A phenylalanine on a strand of the target, a YhcH/YjgK/YiaL family protein from Lactobacillales, offered an aromatic face in a site rich in charged side chains. All structures and effects on binding described here came from computation, and none was measured.

Target sequence: MIISKVENLGTYQKVNPYMKELLAFFENHDWRELPEGEIPIAGDKVFGNCFNYVADGVAGDFFETHYKYLDVHLVVENTEDMAVSTKDSTTVSKAYDEEKDIEFHQGQVEQLVHLKPGDCLITFPEDLHQPKVRVNDKVVKKAVFKLAIK

Starting minibinder, 86 residues: SLEEEAIRLLKGLTKGELDEVFNRAIKGDPSSAQSMYVRYVKPIIESDDPGEVERIYEEMARALKRDPYFLKILLKVLKDFLEEKR

The two are predicted to dock like this:
């Protein structure tokens, strides 16, 4: 996993062939003003969604991962924690669904990542993650971007 | 209210149908669907106590009210599921 300020994401351009499309998007759009809903960027190669919710999760409730896309989680308003684990510390609880590009696990929390406005977490398939871990009872505004893995 | 409508529809489902509805909701919002499943739906499915089930549905209604994006997804999945069942 990679933890970065959104303004520093350019440092990681080479981790994915489509990162440049996301970087160009942030050059042309103020991430602080992202509207709720779908964010088209580059067809099925790069896209996102922006959500508003109260994070109610407890660290360790579940872990998810993806094999067709990596995630970039960006907190826009308030704060959210994300729990992270690995396959070594977990077992599959729901088998990989190719259509949904998702696999669920249960097991031990290895890392807890604290995200403030402007913080990004990049998760690869080996980074099993649980978003929406509760920090407080205020509304979180968060964007999640998907970048296709070749 | 939309969360009360969702709860009424969910209460009309069998345990197997509850499981299927939340599996479908994964496509729209996987983390919210799985979180709601682990915290509320699985305990409802596993309980033999009608009073406990009613309390869990009350907690679930409050959680849905705090997540309007997922609530809209869940309502669409529920309505589509019930239309198919007919």
């Amino acid at each position: 996993m990679i933890i970065s300020k959104v303004e520093n994401l350019g440092t990681y351009q080479k981790v994915n062939p489509y990162m440049k499309e996301l970087l160009a998007f942030f050059e042309n759009h103020d991430w602080r003003e992202l509207p709720e809903g779908e964010i088209p960027i580059a067809g099925d190669k790069v896209f996102g969604n922006c959500f508003n919710y109260v994070a109610d999760g407890v660290a360790g409730d579940f872990f998810e991962t993806h094999y067709k896309y990596l995630d970039v989680h960006l907190v826009v308003e308030n704060t959210e924690d994300m729990a992270v684990s690995t396959k070594d510390s977990t077992t599959v609880s729901k088998a990989y669904d190719e259509e949904k590009d998702i696999e669920f696990h249960q097991g031990q929390v290895e890392q807890l990542v604290h995200l403030k406005p402007g913080d990004c977490l990049i998760t690869f398939p080996e980074d099993l993650h649980q978003p929406k871990v509760r920090v407080n009872d205020k509304v979180v505004k968060k964007a999640v971007f998907k970048l296709a893995i070749k | 209210s939309l969360e009360e409508e969702a709860i009424r529809l969910l209460k009309g489902l069998t345990k197997g149908e509850l499981d299927e509805v939340f599996n479908r909701a994964i496509k729209g919002d996987p983390s919210s669907a799985q979180s709601m499943y682990v915290r509320y739906v699985k305990p409802i499915i596993e309980s033999d106590d009608p009073g406990e089930v009613e309390r869990i549905y009350e907690e679930m209604a409050r959680a849905l009210k705090r997540d309007p994006y997922f609530l809209k997804i869940l309502l669409k999945v529920l309505k589509d599921f019930l239309e198919e069942k007919r």

At the start, binder helices 2 and 3 covered target Phe104 and nearby Phe62 and Ile102. Helices 4 and 5 met the target between Asn49 and Asp56. Each mutant was made from, and compared with, the best design so far, called the template.

The first mutant combined Ile26→Tyr in helix 2 with Ser35→Arg and Ile45→Leu in helix 3, and was expected to hurt binding. Tyr26 kept isoleucine's contacts with target Lys94 and Phe104 but lost Lys100. Arg35 gained a salt bridge to target Asp56, while binder Asp29 lost its own to target Lys132. Position 45 stayed off the interface. No single swap could be blamed.

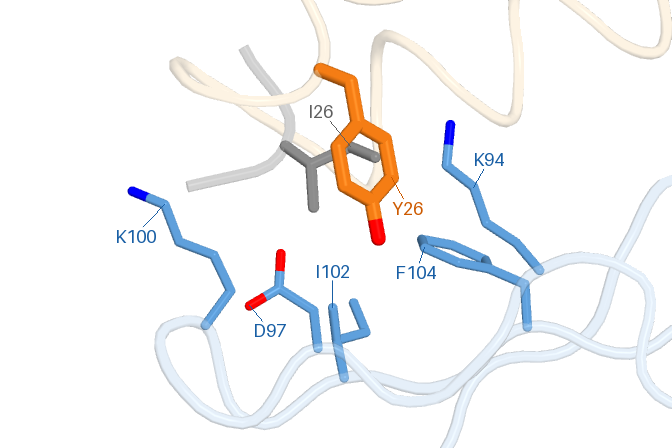
Ile26→Tyr near target Lys94, Lys100 and Phe104, with the old side chain gray, the new one orange and target residues blue. Each close-up shows one of several predicted models, with close polar atoms joined by dashes; the text follows the consensus of the predictions, so the two can differ.

Arg66→Leu, in helix 4, was expected to make little difference. Leucine preserved the backbone hydrogen bond and packing with target Val54 but gave up the salt bridge to Asp56. New contacts elsewhere, including a salt bridge from binder Arg39 to target Asp61, may have compensated. The template was unchanged.

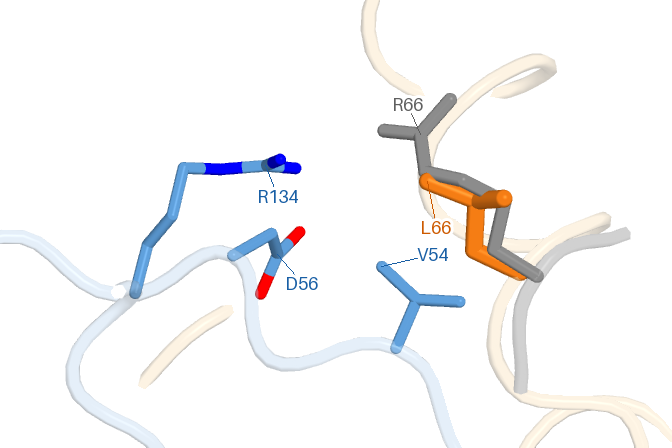
Arg66→Leu beside target Val54, Asp56 and Arg134.

At the same position, Arg66→Asp was expected to help, and became the template. Aspartate also held target Val54 without the Asp56 bridge. Elsewhere, binder Ser31 and Gln34 gained hydrogen bonds to target Glu64 and Lys94, respectively. The benefit may have been indirect, since aspartate's own contacts matched leucine's.

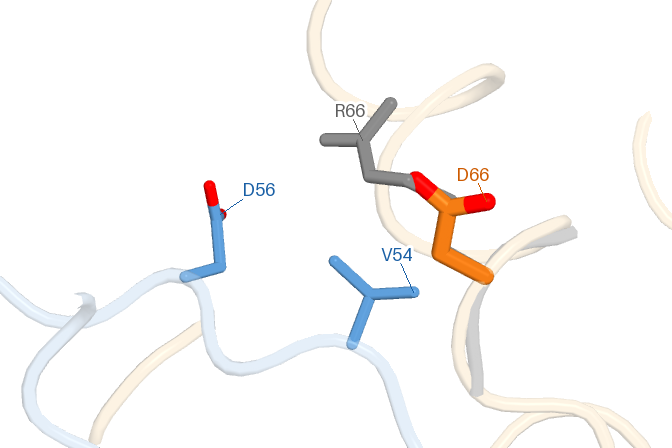
Arg66→Asp beside target Val54 and Asp56.

Gln34→Trp, in helix 3, was expected to hurt badly. Glutamine had rested against target Phe62 and Phe104 and hydrogen-bonded to Lys94. The mutant could not be placed reliably on the target, leaving no contacts to explain why this template did not accommodate the larger ring.

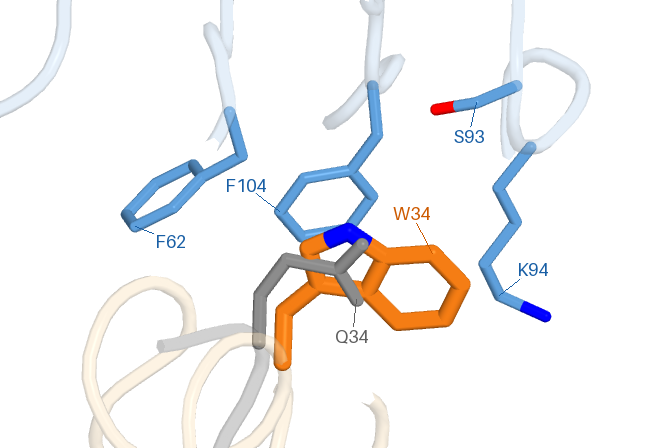
Gln34→Trp among target Phe62, Ser93, Lys94 and Phe104.

Together, Pro30→Lys in helix 3, Asp66→Arg in helix 4 and Tyr69→Thr in helix 5 were expected to hurt severely. Lys30 kept proline's contact with target Ile102 and reached His66, but brought its positive charge near target Lys146. Arg66 regained target Asp56 while approaching the like-charged Arg134. Thr69 added hydrogen bonds to target Glu36 and the Asn52 backbone. Repulsion may have outweighed these gains, though this mutant could not separate the swaps.

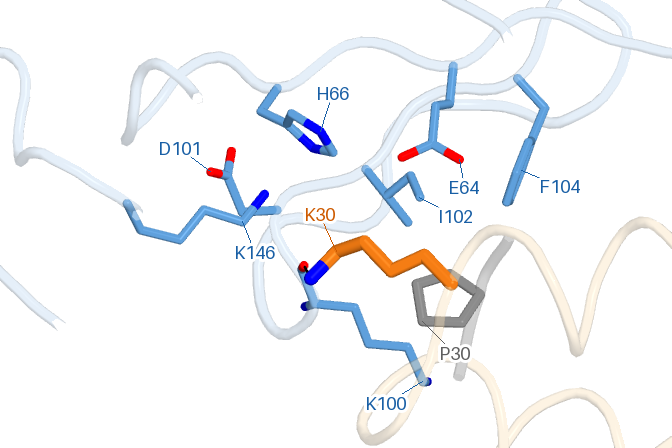
Pro30→Lys near target Glu64, His66, Ile102 and Lys146.

The helix 3 swap Val38→Tyr was expected to hurt. Valine had touched target Asp61, and tyrosine extended to Phe62 and hydrogen-bonded to Gln106. However, binder Ser31, Gln34 and Arg39 lost their respective polar links to target Glu64, Lys94 and Asp61, suggesting that the ring found room at its neighbors' expense.

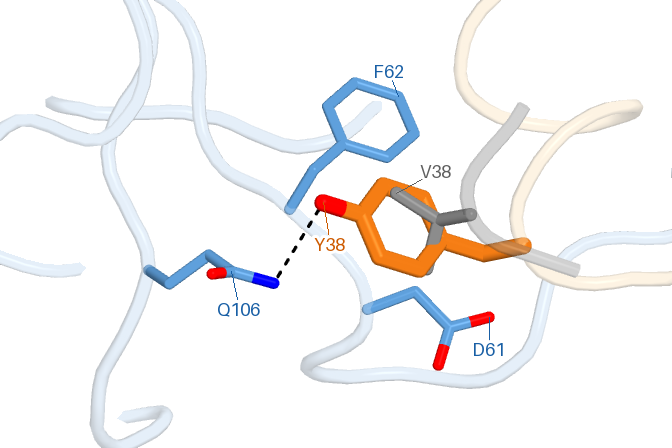
Val38→Tyr with target Asp61, Phe62 and Gln106.

On its own, Pro30→Lys was expected to hurt greatly. Proline had sat against target Ile102, whereas the mutant docked differently, with a backbone hydrogen bond from Lys30 to target Asn28. A compact, rigid residue probably suited the start of helix 3 better than a long, charged one. This swap could have been enough to account for the earlier loss in the mutant containing it.

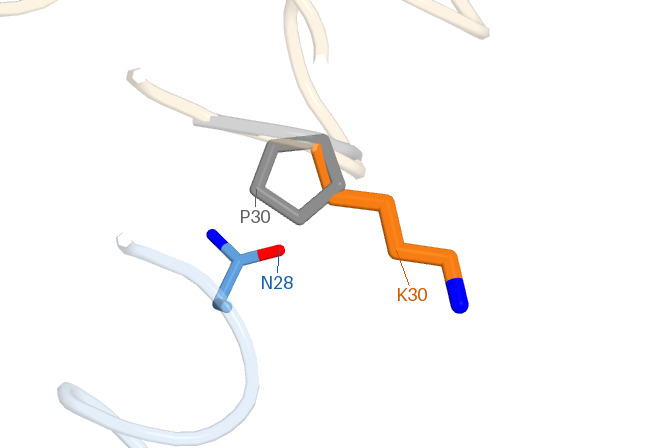
Pro30→Lys near target Asn28, with the old binder laid onto the new pose.

Arg39→Pro and Tyr40→Glu in helix 3, joined by Asp67→Glu in the loop after helix 4, were expected to hurt sharply. In the template, Arg39 and Tyr40 had hydrogen-bonded to target Asp56, Arg39 had paired with target Asp61, and Asp67 had met target Tyr53 and Lys132. No dependable complex emerged. Proline could have disrupted the helix, and glutamate could have been repelled by the acidic target loop, but neither was tested alone.

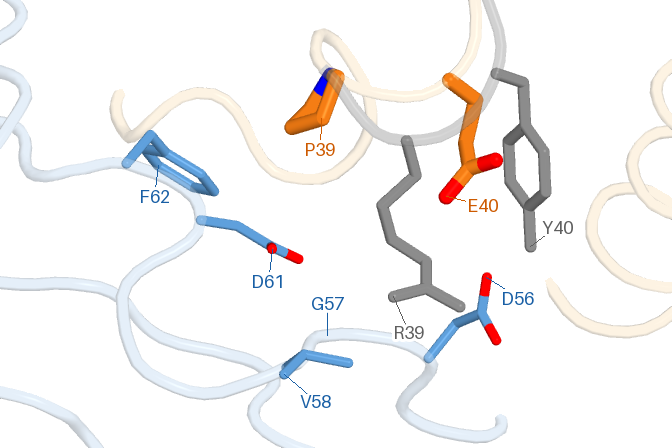
Arg39→Pro and Tyr40→Glu near target Asp56, Asp61 and Phe62, with the mutant laid onto the template's pose.

With Gln34→Arg, the expectation was that binding would be badly hurt. Arginine still lay against target Phe62 and Phe104 but lost the hydrogen bond to Lys94, and binder Ser31 and Val38 lost contacts too. A positive charge was plausibly unwelcome so near a target lysine.

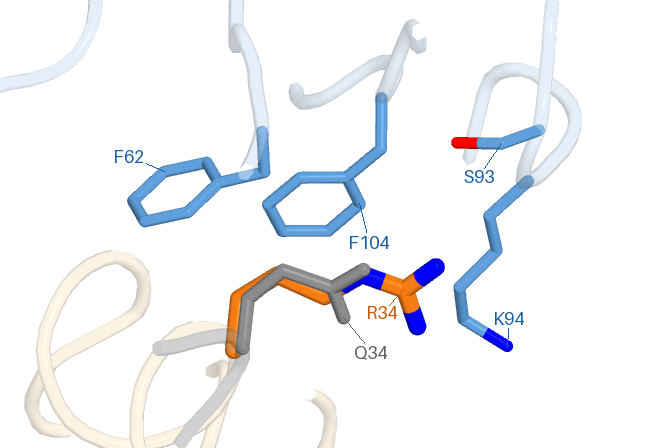
Gln34→Arg among target Phe62, Lys94 and Phe104.

A mutant carrying Lys65→Arg and Asp66→Arg in helix 4 and Tyr69→Thr in helix 5 was expected to help, and all three swaps entered the template. Tyrosine had simply leaned on target Phe51. Threonine kept that contact and hydrogen-bonded to target Glu36 and Asn52, including a backbone-to-backbone bond with the latter. Arg66 recovered the bridge to target Asp56, while position 65 made no lasting contact. The smaller residue at 69 may have let helix 5 approach the strand, although its share of the gain was not isolated.

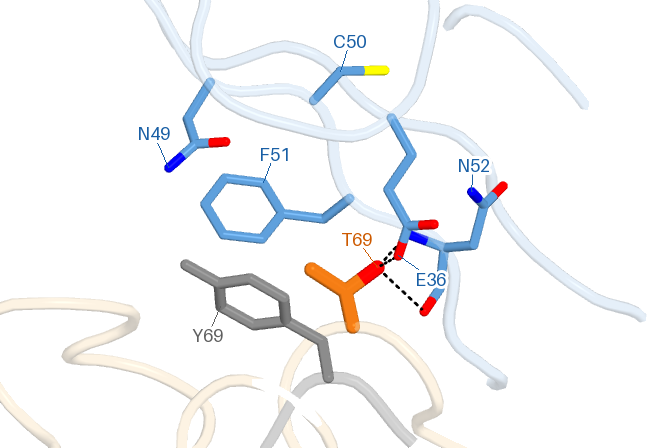
Tyr69→Thr beside target Glu36, Phe51 and Asn52.

In helix 2, Lys27→Met was expected to hurt. Both side chains touched target Lys100, so the local contacts did not explain the result. Farther away, binder Pro30 left target Glu64, and binder Thr69 lost its backbone pairing with target Asn52, hinting at a shift across the interface.

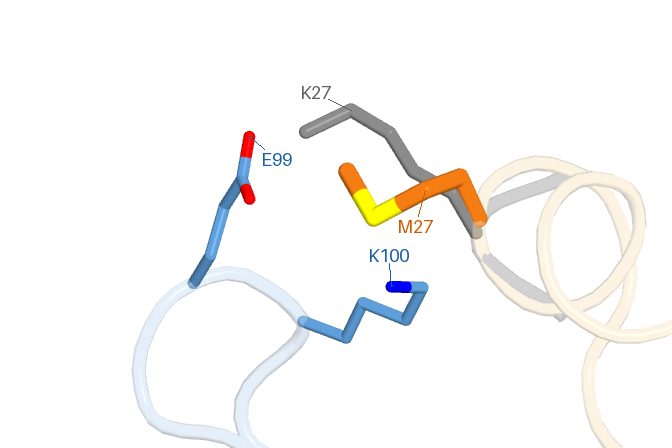
Lys27→Met next to target Glu99 and Lys100.

The loop swap Asp67→Pro was expected to hurt severely. Aspartate had lain against target Tyr53, but proline met Val54 instead. Neighboring binder Arg66 lost both its backbone bond to target Val54 and its salt bridge to Asp56. Proline's restricted backbone probably bent this segment out of alignment with the target.

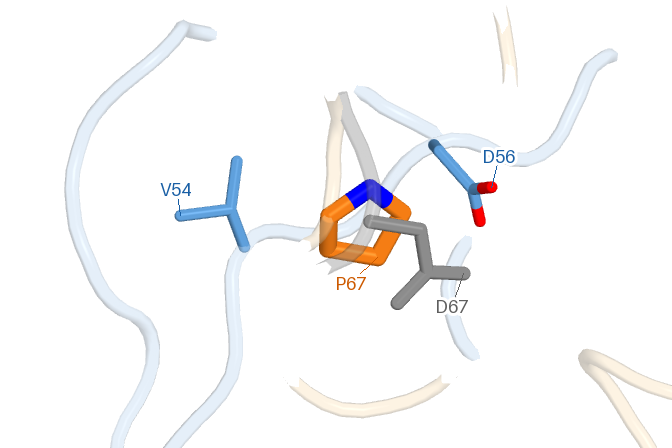
Asp67→Pro near target Val54 and Asp56, with the old binder laid onto the new pose.

Ser32→Tyr, early in helix 3, was expected to hurt a great deal. Serine had hydrogen-bonded to target Lys132, and the mutant had no trustworthy placement. Tyrosine also offered a hydroxyl, but at the end of a ring that was probably too long for the space.

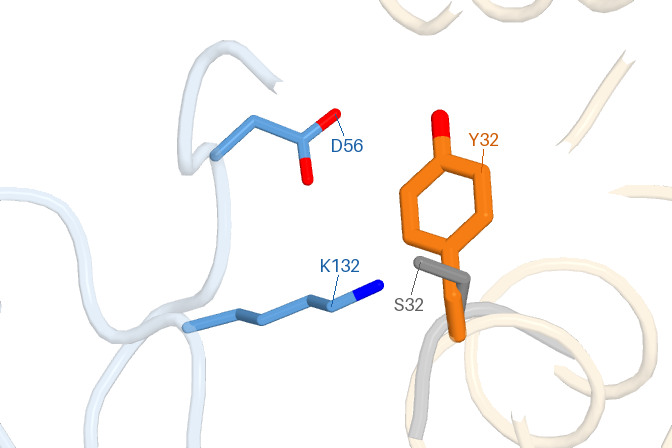
Ser32→Tyr with target Asp56 and Lys132.

The combination of Ile26→Val in helix 2, Asp29→Leu in the following loop and Arg66→Lys in helix 4 was expected to hurt heavily. Ile26 had covered target Lys100, Ile102 and Phe104, while Asp29 and Arg66 had formed salt bridges to target Lys132 and Asp56. The mutant's binding geometry was uncertain. Valine's shorter reach, the missing negative charge and lysine's different tip could each have contributed.

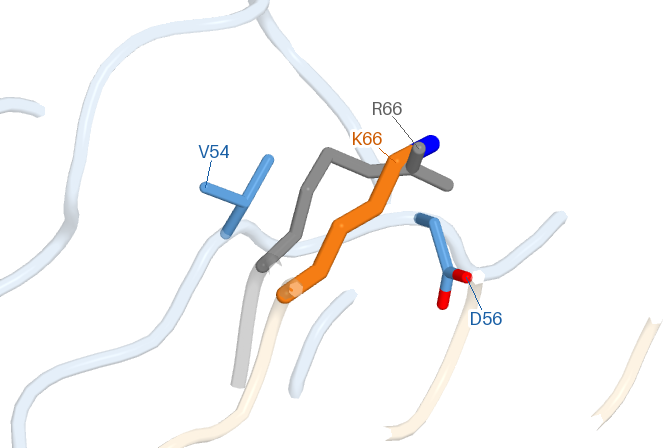
Arg66→Lys beside target Val54 and Asp56.

Arg66→His was expected to hurt. Histidine held target Val54 but dropped the salt bridge to Asp56, which binder Arg39 took up. Leucine and aspartate had shed that bridge without penalty in the starting design, so a likelier cause here was the loosening of binder Thr69, which lost its packing with target Glu36 and backbone pairing with Asn52.

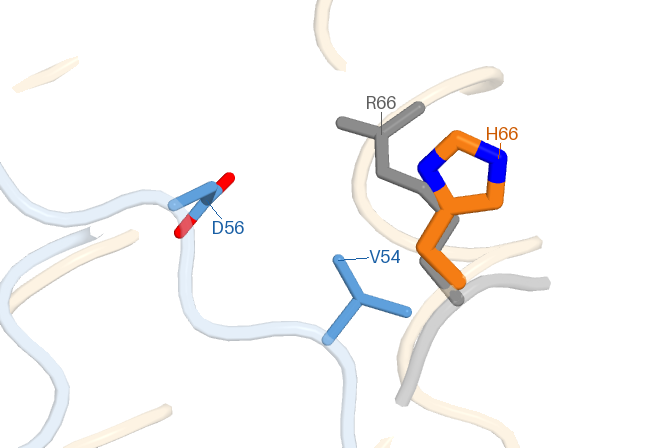
Arg66→His beside target Val54 and Asp56.

Asn23→Asp, Pro30→Tyr and Thr69→Asn, in helices 2, 3 and 5, were jointly expected to hurt badly. Asn23 had hydrogen-bonded to target Lys94, Pro30 had fitted against target Glu64 and Ile102, and Thr69 had engaged target Glu36, Phe51 and Asn52. With these separate regions altered at once and no credible complex predicted, the cause remained unresolved.

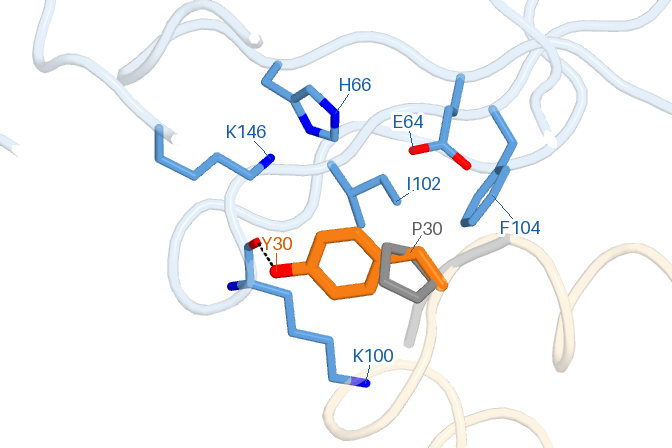
Pro30→Tyr near target Glu64, His66, Ile102 and Phe104.

Gln34→Trp, made on the current template, was expected to help greatly and was carried forward. Tryptophan kept glutamine's contacts with target Phe62 and Phe104 and also lay against Lys94, plausibly covering the aromatic patch more fully. Binder Arg39 gained salt bridges to target Asp56 and Asp61 as binder Arg66 released Asp56. The same swap had been expected to hurt badly when the binder carried Lys65, Asp66 and Tyr69. The intervening swaps may have seated the binder so that the ring fitted, and glutamine no longer had a hydrogen bond to target Lys94 to lose.

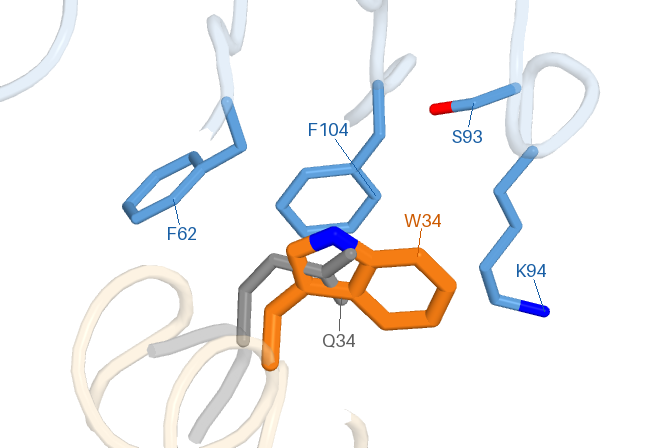
Gln34→Trp among target Phe62, Ser93, Lys94 and Phe104.

That mutant was the best design overall, predicted to bind far better than the start. It differed by Gln34→Trp, Lys65→Arg and Tyr69→Thr, position 66 having returned to arginine.

Final sequence: SLEEEAIRLLKGLTKGELDEVFNRAIKGDPSSAWSMYVRYVKPIIESDDPGEVERIYEEMARALRRDPTFLKILLKVLKDFLEEKR

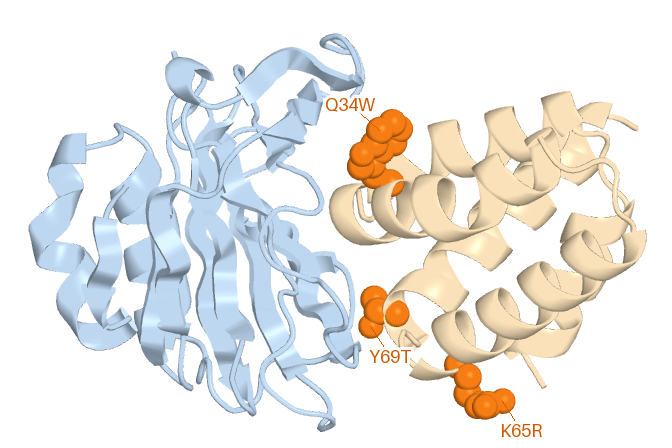
The whole final complex, with the target pale blue, the binder pale orange and side chains that differ from the start as orange spheres.

Against this target, the predictions favored a binder that covered the hydrophobic patch and hydrogen-bonded to the target's backbone. Binder Ile26, the compact Pro30 and the aromatic Trp34 covered target Phe62, Ile102 and Phe104, although tryptophan was favored only alongside Arg65, Arg66 and Thr69. Binder positions 66 and 69 paired with the backbones of target Val54 and Asn52. Several side chains at 66 preserved that pairing, with the preference depending on the template, while the best designs had a small, hydroxyl-bearing threonine at 69. Around these, binder Asp29, Ser31 and Ser32 met target Lys132, and binder Arg39 and Lys72 complemented the acidic target residues Asp56, Asp61 and Glu36.

The predictions disfavored positive charge at binder positions 30 and 34, a bulky tyrosine at 32 or 38, methionine at 27 and proline at 67. They also suggested that a swap rejected on one template deserved another try once other parts of the interface had changed.